# Nanobody variants against a DUF3783 domain-containing protein

The target was a DUF3783 domain-containing protein from Bacillota.

Target sequence: MQQKSTQKILLFSVAAQKVEKIKALCKNLGISVQQVEKSDYGQKLGAIAGITGFKKDGSRYSGADFPAELLVFSGINSSQMDIFLAEYKKAGIEPIGCKAVVTPDNVFWSADKLFREIFREHLFMNR

Starting nanobody (VHH), numbered sequentially rather than by an antibody scheme: QVQLQESGGGLVQPGSSLRLSCAASGFTFSKYEMHWVRQAPGKGPEWVSSIGGGGDKINYATSVKGRFSISRDNPSKTLYLQMNSLRPEDSAVYYCARLGGDDTNTTKGAFSYRGQGTQVTVSS

All structures and binding outcomes described here were predicted by computation, and none was measured.

## CDR1 and CDR2 at the target's Pro67 loop, and the middle of CDR3

The first candidate carried arginine in place of Glu33 in CDR1. The glutamate lay against target Ala68 and hydrogen-bonded to the backbone of target Glu69, close to that residue's negative charge. The variant's predicted affinity decreased sharply relative to the starting design, which remained the parent, meaning the best design so far and the basis of the next candidate. No reliable binding pose emerged. Although a positive charge might seem suited to this site, the glutamate's fit and backbone bond probably mattered more.

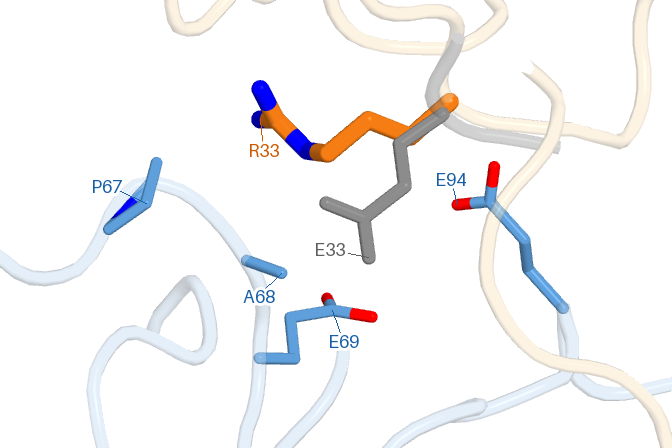
Arginine in place of binder Glu33, with the old side chain in gray, the new one in orange, and target Pro67, Ala68, Glu69 and Glu94 in blue. These views use one predicted model apiece and draw its polar contacts as dashes; some don't hold up in repeat predictions, and the text doesn't count them.

Aspartate was next tried in place of Ser50, a CDR2 residue that hydrogen-bonded to the backbone of target Pro67. Computed affinity for the target worsened greatly, and the complex could not be modelled with confidence. Aspartate normally cannot donate a hydrogen bond as serine does, and it may also have crowded a charge against the target loop.

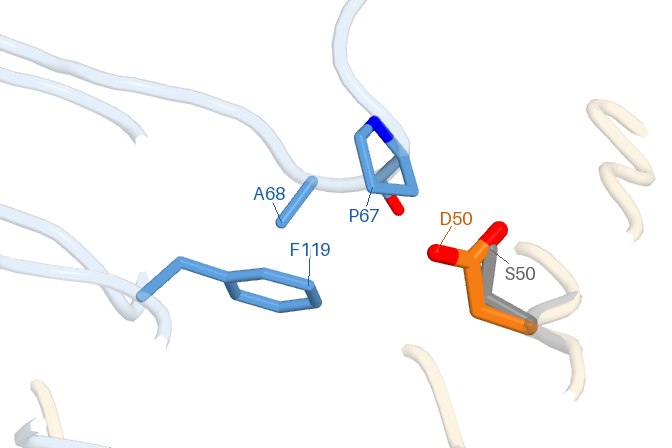
Aspartate in place of binder Ser50, laid onto the parent's pose, with target Pro67, Ala68 and Phe119.

In CDR3, valine was placed at Thr104, which only grazed target Leu85. Predicted recognition of the target was poorer in this variant, and its pose was uncertain. Valine resembles threonine in shape but lacks the hydroxyl, which may have supported the loop; the slight target contact did not explain the loss.

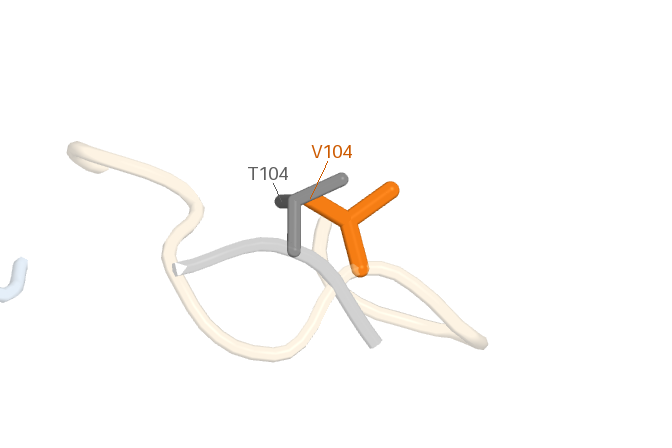
Valine in place of binder Thr104, with no target residue near enough to be drawn.

Another candidate had tyrosine in place of Ser50, the hydrogen-bond partner of target Pro67. This mutation badly hurt predicted binding and left no dependable pose. Tyrosine keeps a hydroxyl, but at the far end of a ring that was probably too large for the site.

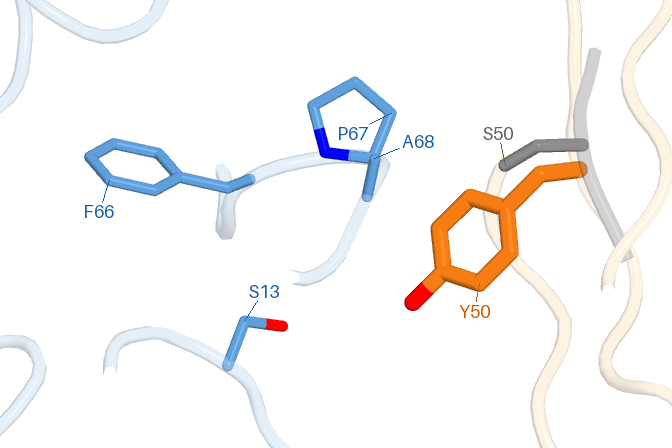
Tyrosine in place of binder Ser50, with target Ser13, Phe66, Pro67 and Ala68.

Tryptophan was introduced in place of Leu99, a CDR3 residue resting on Phe119, His122 and Leu123 of a target helix. The modelled interaction lost strength against the parent. The binder could not be placed with confidence, suggesting that this largely hydrophobic patch accommodated leucine more readily than a broad, rigid indole.

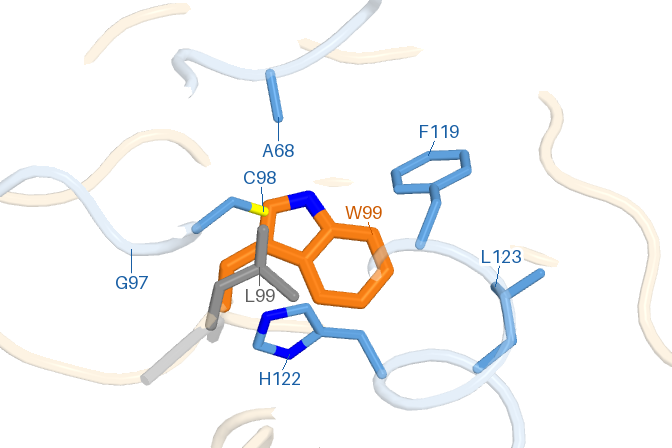
Tryptophan in place of binder Leu99, with target residues including Gly97, Phe119, His122 and Leu123.

## CDR3 positions 105 and 106

Serine was tested in place of Thr106, which made only marginal contact with target Lys99. In silico, the mutation left affinity about the same, and the parent was retained. The serine merely brushed target Leu85, so the threonine's methyl group had apparently contributed little.

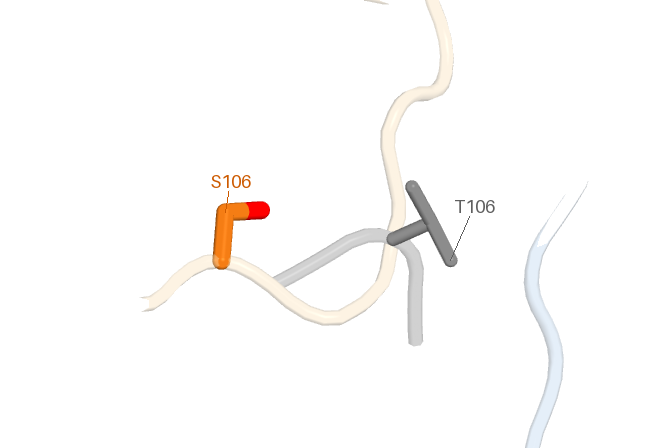
Serine in place of binder Thr106, with the parent laid onto the new pose and no target residue near enough to be drawn.

The next candidate had proline in place of the same Thr106, at the edge of target Lys99. Its predicted affinity increased greatly, and it became the parent. The proline packed against target Phe73, Lys99, Ala100 and Val101 in the strands and against Met81 in a helix. Binder Gly101 gained a backbone hydrogen bond to target Lys99, binder Asp102 reached target Pro95, and binder Leu99 exchanged its contact with target Phe119 for one with Gly97. The compact, nonpolar ring probably filled a hydrophobic pocket while restraining CDR3 in a favorable shape.

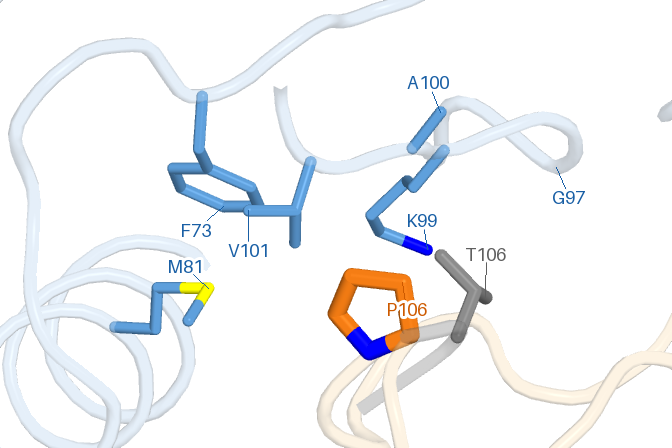
Proline in place of binder Thr106, with target Phe73, Met81, Gly97, Lys99, Ala100 and Val101.

On this parent, proline was also placed at Asn105, which hydrogen-bonded to target Ser78 and Asp82 and leaned on Met81. Modelled recognition of the target was much poorer. The new proline scarcely reached target Leu85. Binder Asp103 lost its salt bridge with target Lys89, and binder Ala110 and Phe111 lost packing with target Glu121 and Arg127, respectively. Proline could not replace the amide's hydrogen bonds, and consecutive prolines may have distorted the loop.

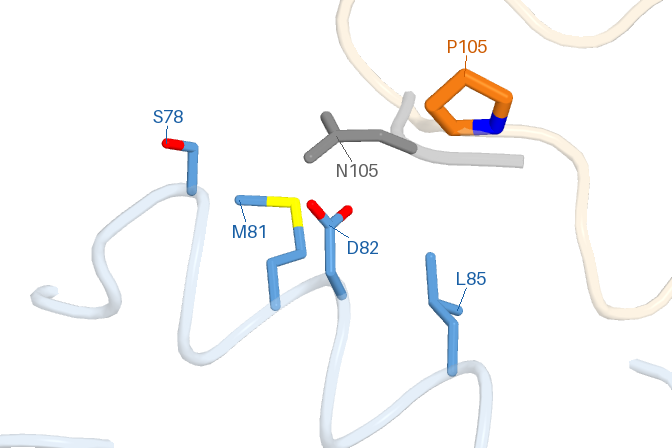
Proline in place of binder Asn105, with target Ser78, Met81, Asp82 and Leu85.

Tryptophan was then tried in place of Pro106, which sat among target Phe73, Met81, Lys99, Ala100 and Val101. The mutation severely hurt predicted binding. The indole touched target Met81, Leu85 and Val101 but gave up the other strand contacts. Binder Asp102, Asp103 and Asn105 also lost interactions with target Pro95, Lys89 and Ser78, respectively. The bulkier residue probably unseated the loop, so hydrophobicity alone seemed insufficient here.

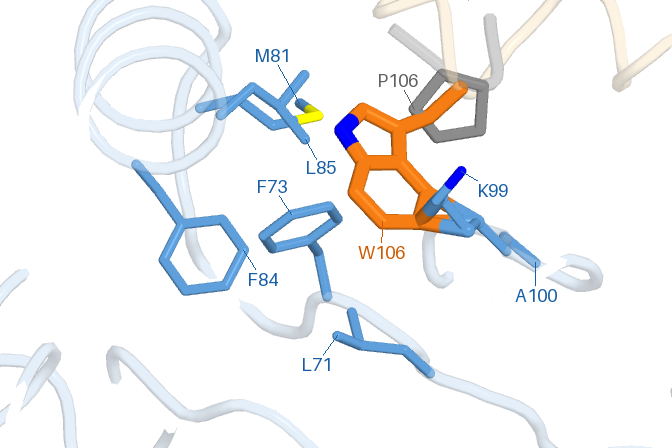
Tryptophan in place of binder Pro106, with target residues including Phe73, Met81, Leu85 and Lys99.

## The nanobody face around positions 35 and 50, and CDR3

Arginine was placed at Ser50, where the serine bonded to the backbone of target Pro67. The computed interaction lost much of its strength against the parent. Arginine still bonded to that backbone and also packed against the proline, but binder Lys57 lost a hydrogen bond to target Ser13, and binder Phe111 lost contact with target Met125. Acidic, aromatic and basic replacements had all fared poorly, which pointed to limited room at position 50.

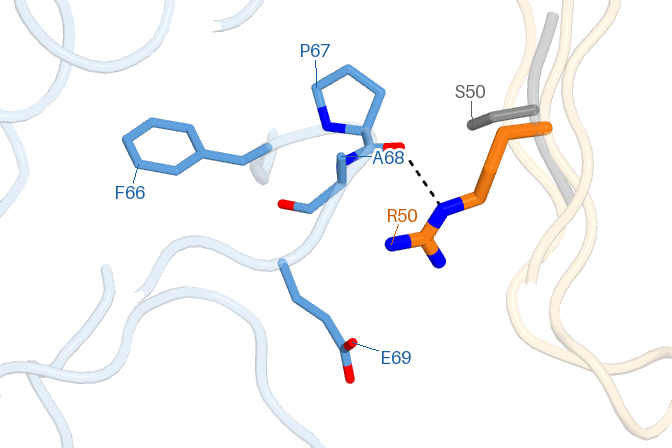
Arginine in place of binder Ser50, with target Phe66, Pro67, Ala68 and Glu69.

One candidate combined glutamine in place of His35 with phenylalanine in place of Tyr113. The CDR1 histidine had rested on target Phe119, while the CDR3 tyrosine had only skimmed target Asn126 and Arg127. In silico, the pair lowered affinity substantially. The glutamine still contacted target Phe119, and the phenylalanine packed against target Arg127. However, binder Leu99 lost its contact with target Gly97, and binder Asn105 lost interactions with target Ser78 and Met81. CDR3 may have shifted, but neither mutation could be singled out as the cause.

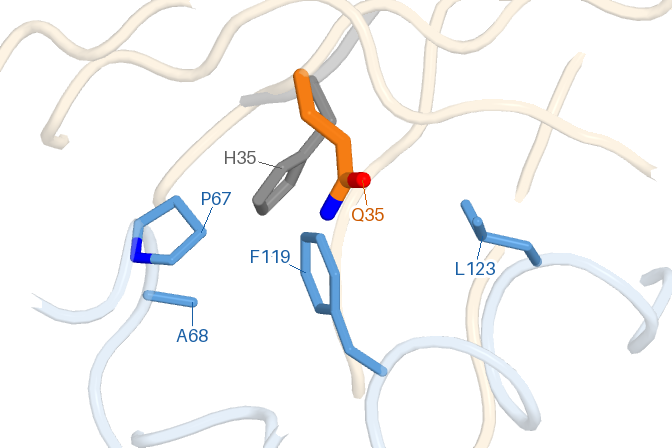
Glutamine in place of binder His35, with target Pro67, Ala68, Phe119 and Leu123.

Another paired tyrosine in place of His35, beside target Phe119, with tyrosine in place of Pro106, in the pocket lined by target Phe73, Met81 and Val101. Predicted affinity worsened greatly, and no credible pose was obtained. The earlier tryptophan result made crowding at position 106 plausible, although the effects of the two tyrosines could not be separated.

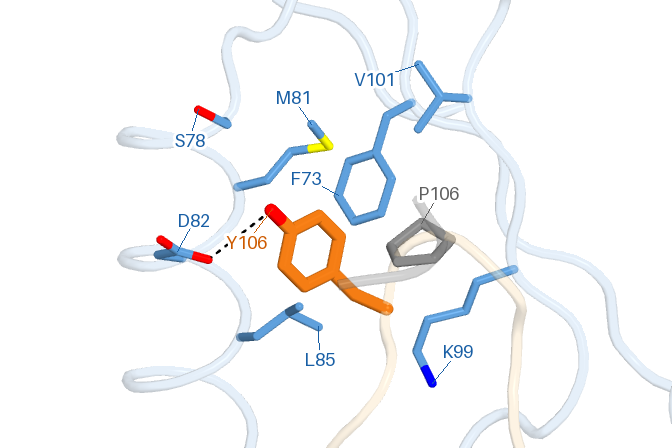
Tyrosine in place of binder Pro106, with target residues including Phe73, Met81, Lys99 and Val101.

## The flanks of CDR3 near target His122

Alanine was introduced in place of Gly100, which lightly touched target Gly97 and His122. The variant's predicted affinity decreased. The alanine found no consistent partner, binder Asn105 lost interactions with target Ser78 and Met81, and binder Ser112 lost a backbone hydrogen bond with target Arg127. These scattered losses suggested that the loop relied on a backbone conformation more accessible to glycine.

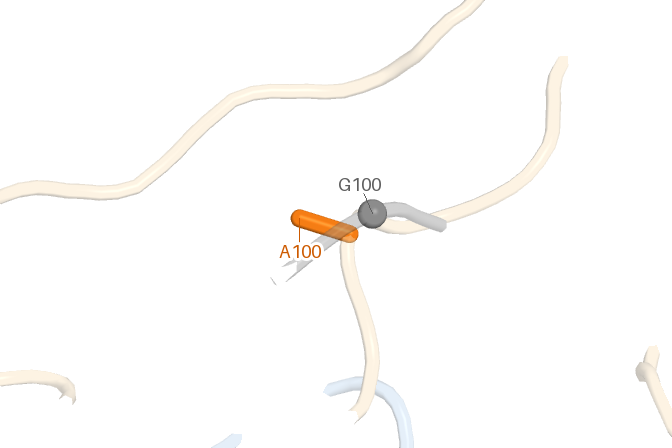
Alanine in place of binder Gly100, with no target residue near enough to be drawn.

The next candidate carried alanine in place of Gly53 and arginine in place of Phe111. The CDR2 glycine had no persistent target contact, whereas the phenylalanine lay against target Met125 and Arg127 and made a backbone hydrogen bond to His122. Computed affinity improved, and both mutations joined Pro106 in the new parent. The alanine likewise lacked a lasting contact, and the arginine only grazed target His122 and Asn126. Elsewhere, binder Lys108 formed a salt bridge with target Asp82, and binder Asp102 and Thr107 packed against target Lys89 and Met81, respectively. Binder Asp103 lost its salt bridge with target Lys89, and binder Ser112 lost backbone bonds to target Met125 and Arg127. The gain may have come from a resettling of CDR3, but it could not be assigned to either mutation.

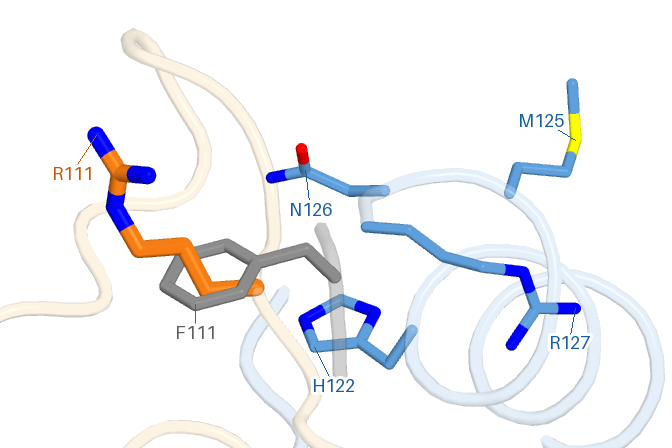
Arginine in place of binder Phe111, with target His122, Met125, Asn126 and Arg127.

Glycine was then tested in place of Ala110, which sat against target His122. Predicted recognition of the target was intact but no better, so the alanine was kept. The glycine made only faint contact with that histidine. Among other shifts, binder Ser112 gained a hydrogen bond to target His122, binder Leu99 moved from target Gly97 to Phe119, and binder His35 lost contact with target Leu123. The gains and losses apparently balanced.

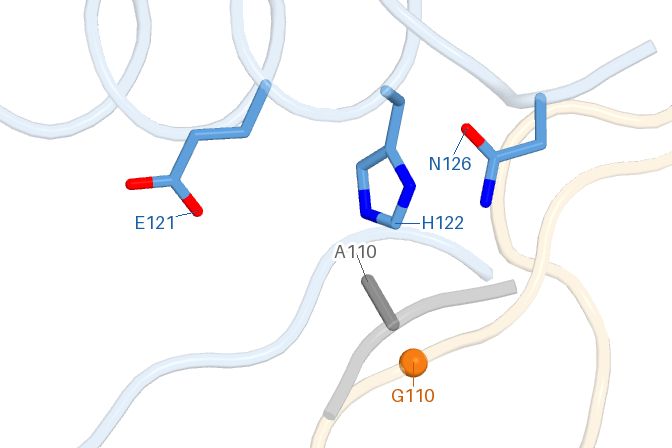
Glycine in place of binder Ala110, with target Glu121, His122 and Asn126.

## CDR1 and its target partners

Lysine was placed at Glu33, which contacted target Ala68 and the backbone of Glu69 despite the nearby like charge. The mutation hurt predicted binding severely, and the pose became unreliable. As with arginine earlier, a favorable charge apparently could not compensate for losing the glutamate's specific interactions.

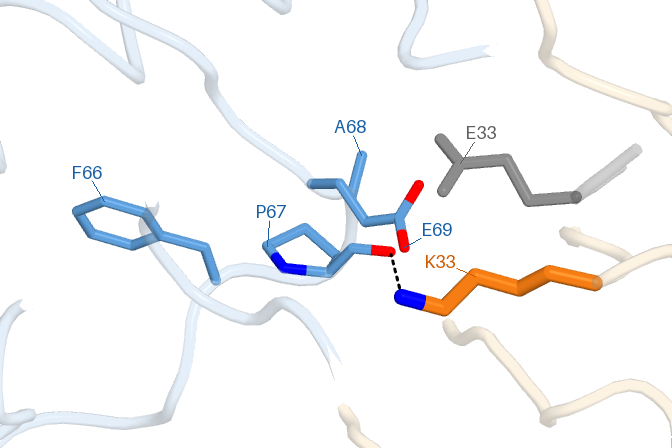
Lysine in place of binder Glu33, with target Phe66, Pro67, Ala68 and Glu69.

Glycine was tried in place of Tyr32, which lay against target Pro95. The modelled interaction was far weaker than the parent's. The glycine made no stable target contact, and binder Glu33 lost its bond to the backbone of target Glu69, although binder Leu99 regained target Phe119. Aromatic rings pack well against proline, and this one probably also steadied CDR1.

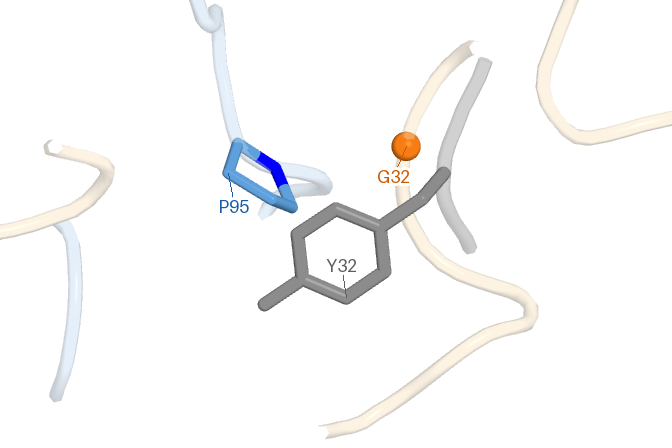
Glycine in place of binder Tyr32, with target Pro95.

Phenylalanine was introduced in place of His35, which in this parent touched target Phe119 and Leu123. In silico, the mutation raised affinity, and it was carried forward. The phenylalanine kept both contacts and added target Ala68, while binder Glu33 and Asp102 gained packing with target Glu69 and Tyr88, respectively. A nonpolar ring probably suited this hydrophobic patch better than the polar imidazole. The glutamine and tyrosine candidates were consistent with that reading, though each had carried a second mutation.

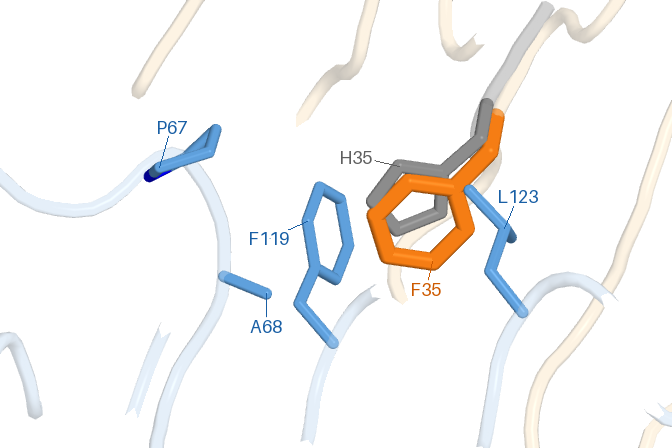
Phenylalanine in place of binder His35, with target Pro67, Ala68, Phe119 and Leu123.

## The interface as a whole

The best design carried phenylalanine in place of His35, alanine in place of Gly53, proline in place of Thr106 and arginine in place of Phe111. Its predicted binding was far better than that of the starting design, and its interface was modelled with confidence.

Final sequence: QVQLQESGGGLVQPGSSLRLSCAASGFTFSKYEMFWVRQAPGKGPEWVSSIGAGGDKINYATSVKGRFSISRDNPSKTLYLQMNSLRPEDSAVYYCARLGGDDTNPTKGARSYRGQGTQVTVSS

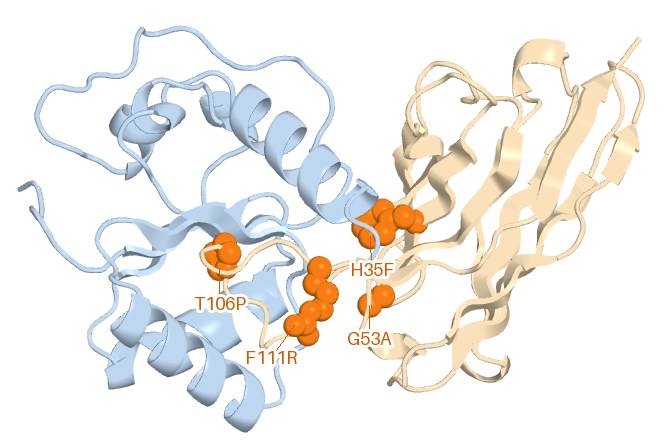
The whole final complex, with the target in pale blue, the binder in pale orange and the side chains that differ from the start as orange spheres.

The predictions favored closely fitting nonpolar residues at two target sites. The pocket around target Phe73, Met81 and Val101 was best served by proline at binder position 106. The helical face bearing target Phe119 and Leu123 favored phenylalanine at binder position 35 and leucine at 99, with framework Val37, Pro45 and Trp47 packing alongside. Around these sites, the predictions favored keeping the binder's aromatic Tyr32, flexible Gly100 and hydroxyl-bearing Thr104, together with the hydrogen-bonding Glu33, Ser50 and Asn105. Binder Ala53 and Arg111 were supported only as a pair, while glycine was tolerated at position 110.

The predictions argued against a positive charge at binder position 33, side chains larger than serine at 50, bulky aromatics at 99 or 106, and proline at 105. Overall, they favored mutations that improved hydrophobic fit while preserving the hydrogen bonds to the backbone of target Pro67 and Glu69.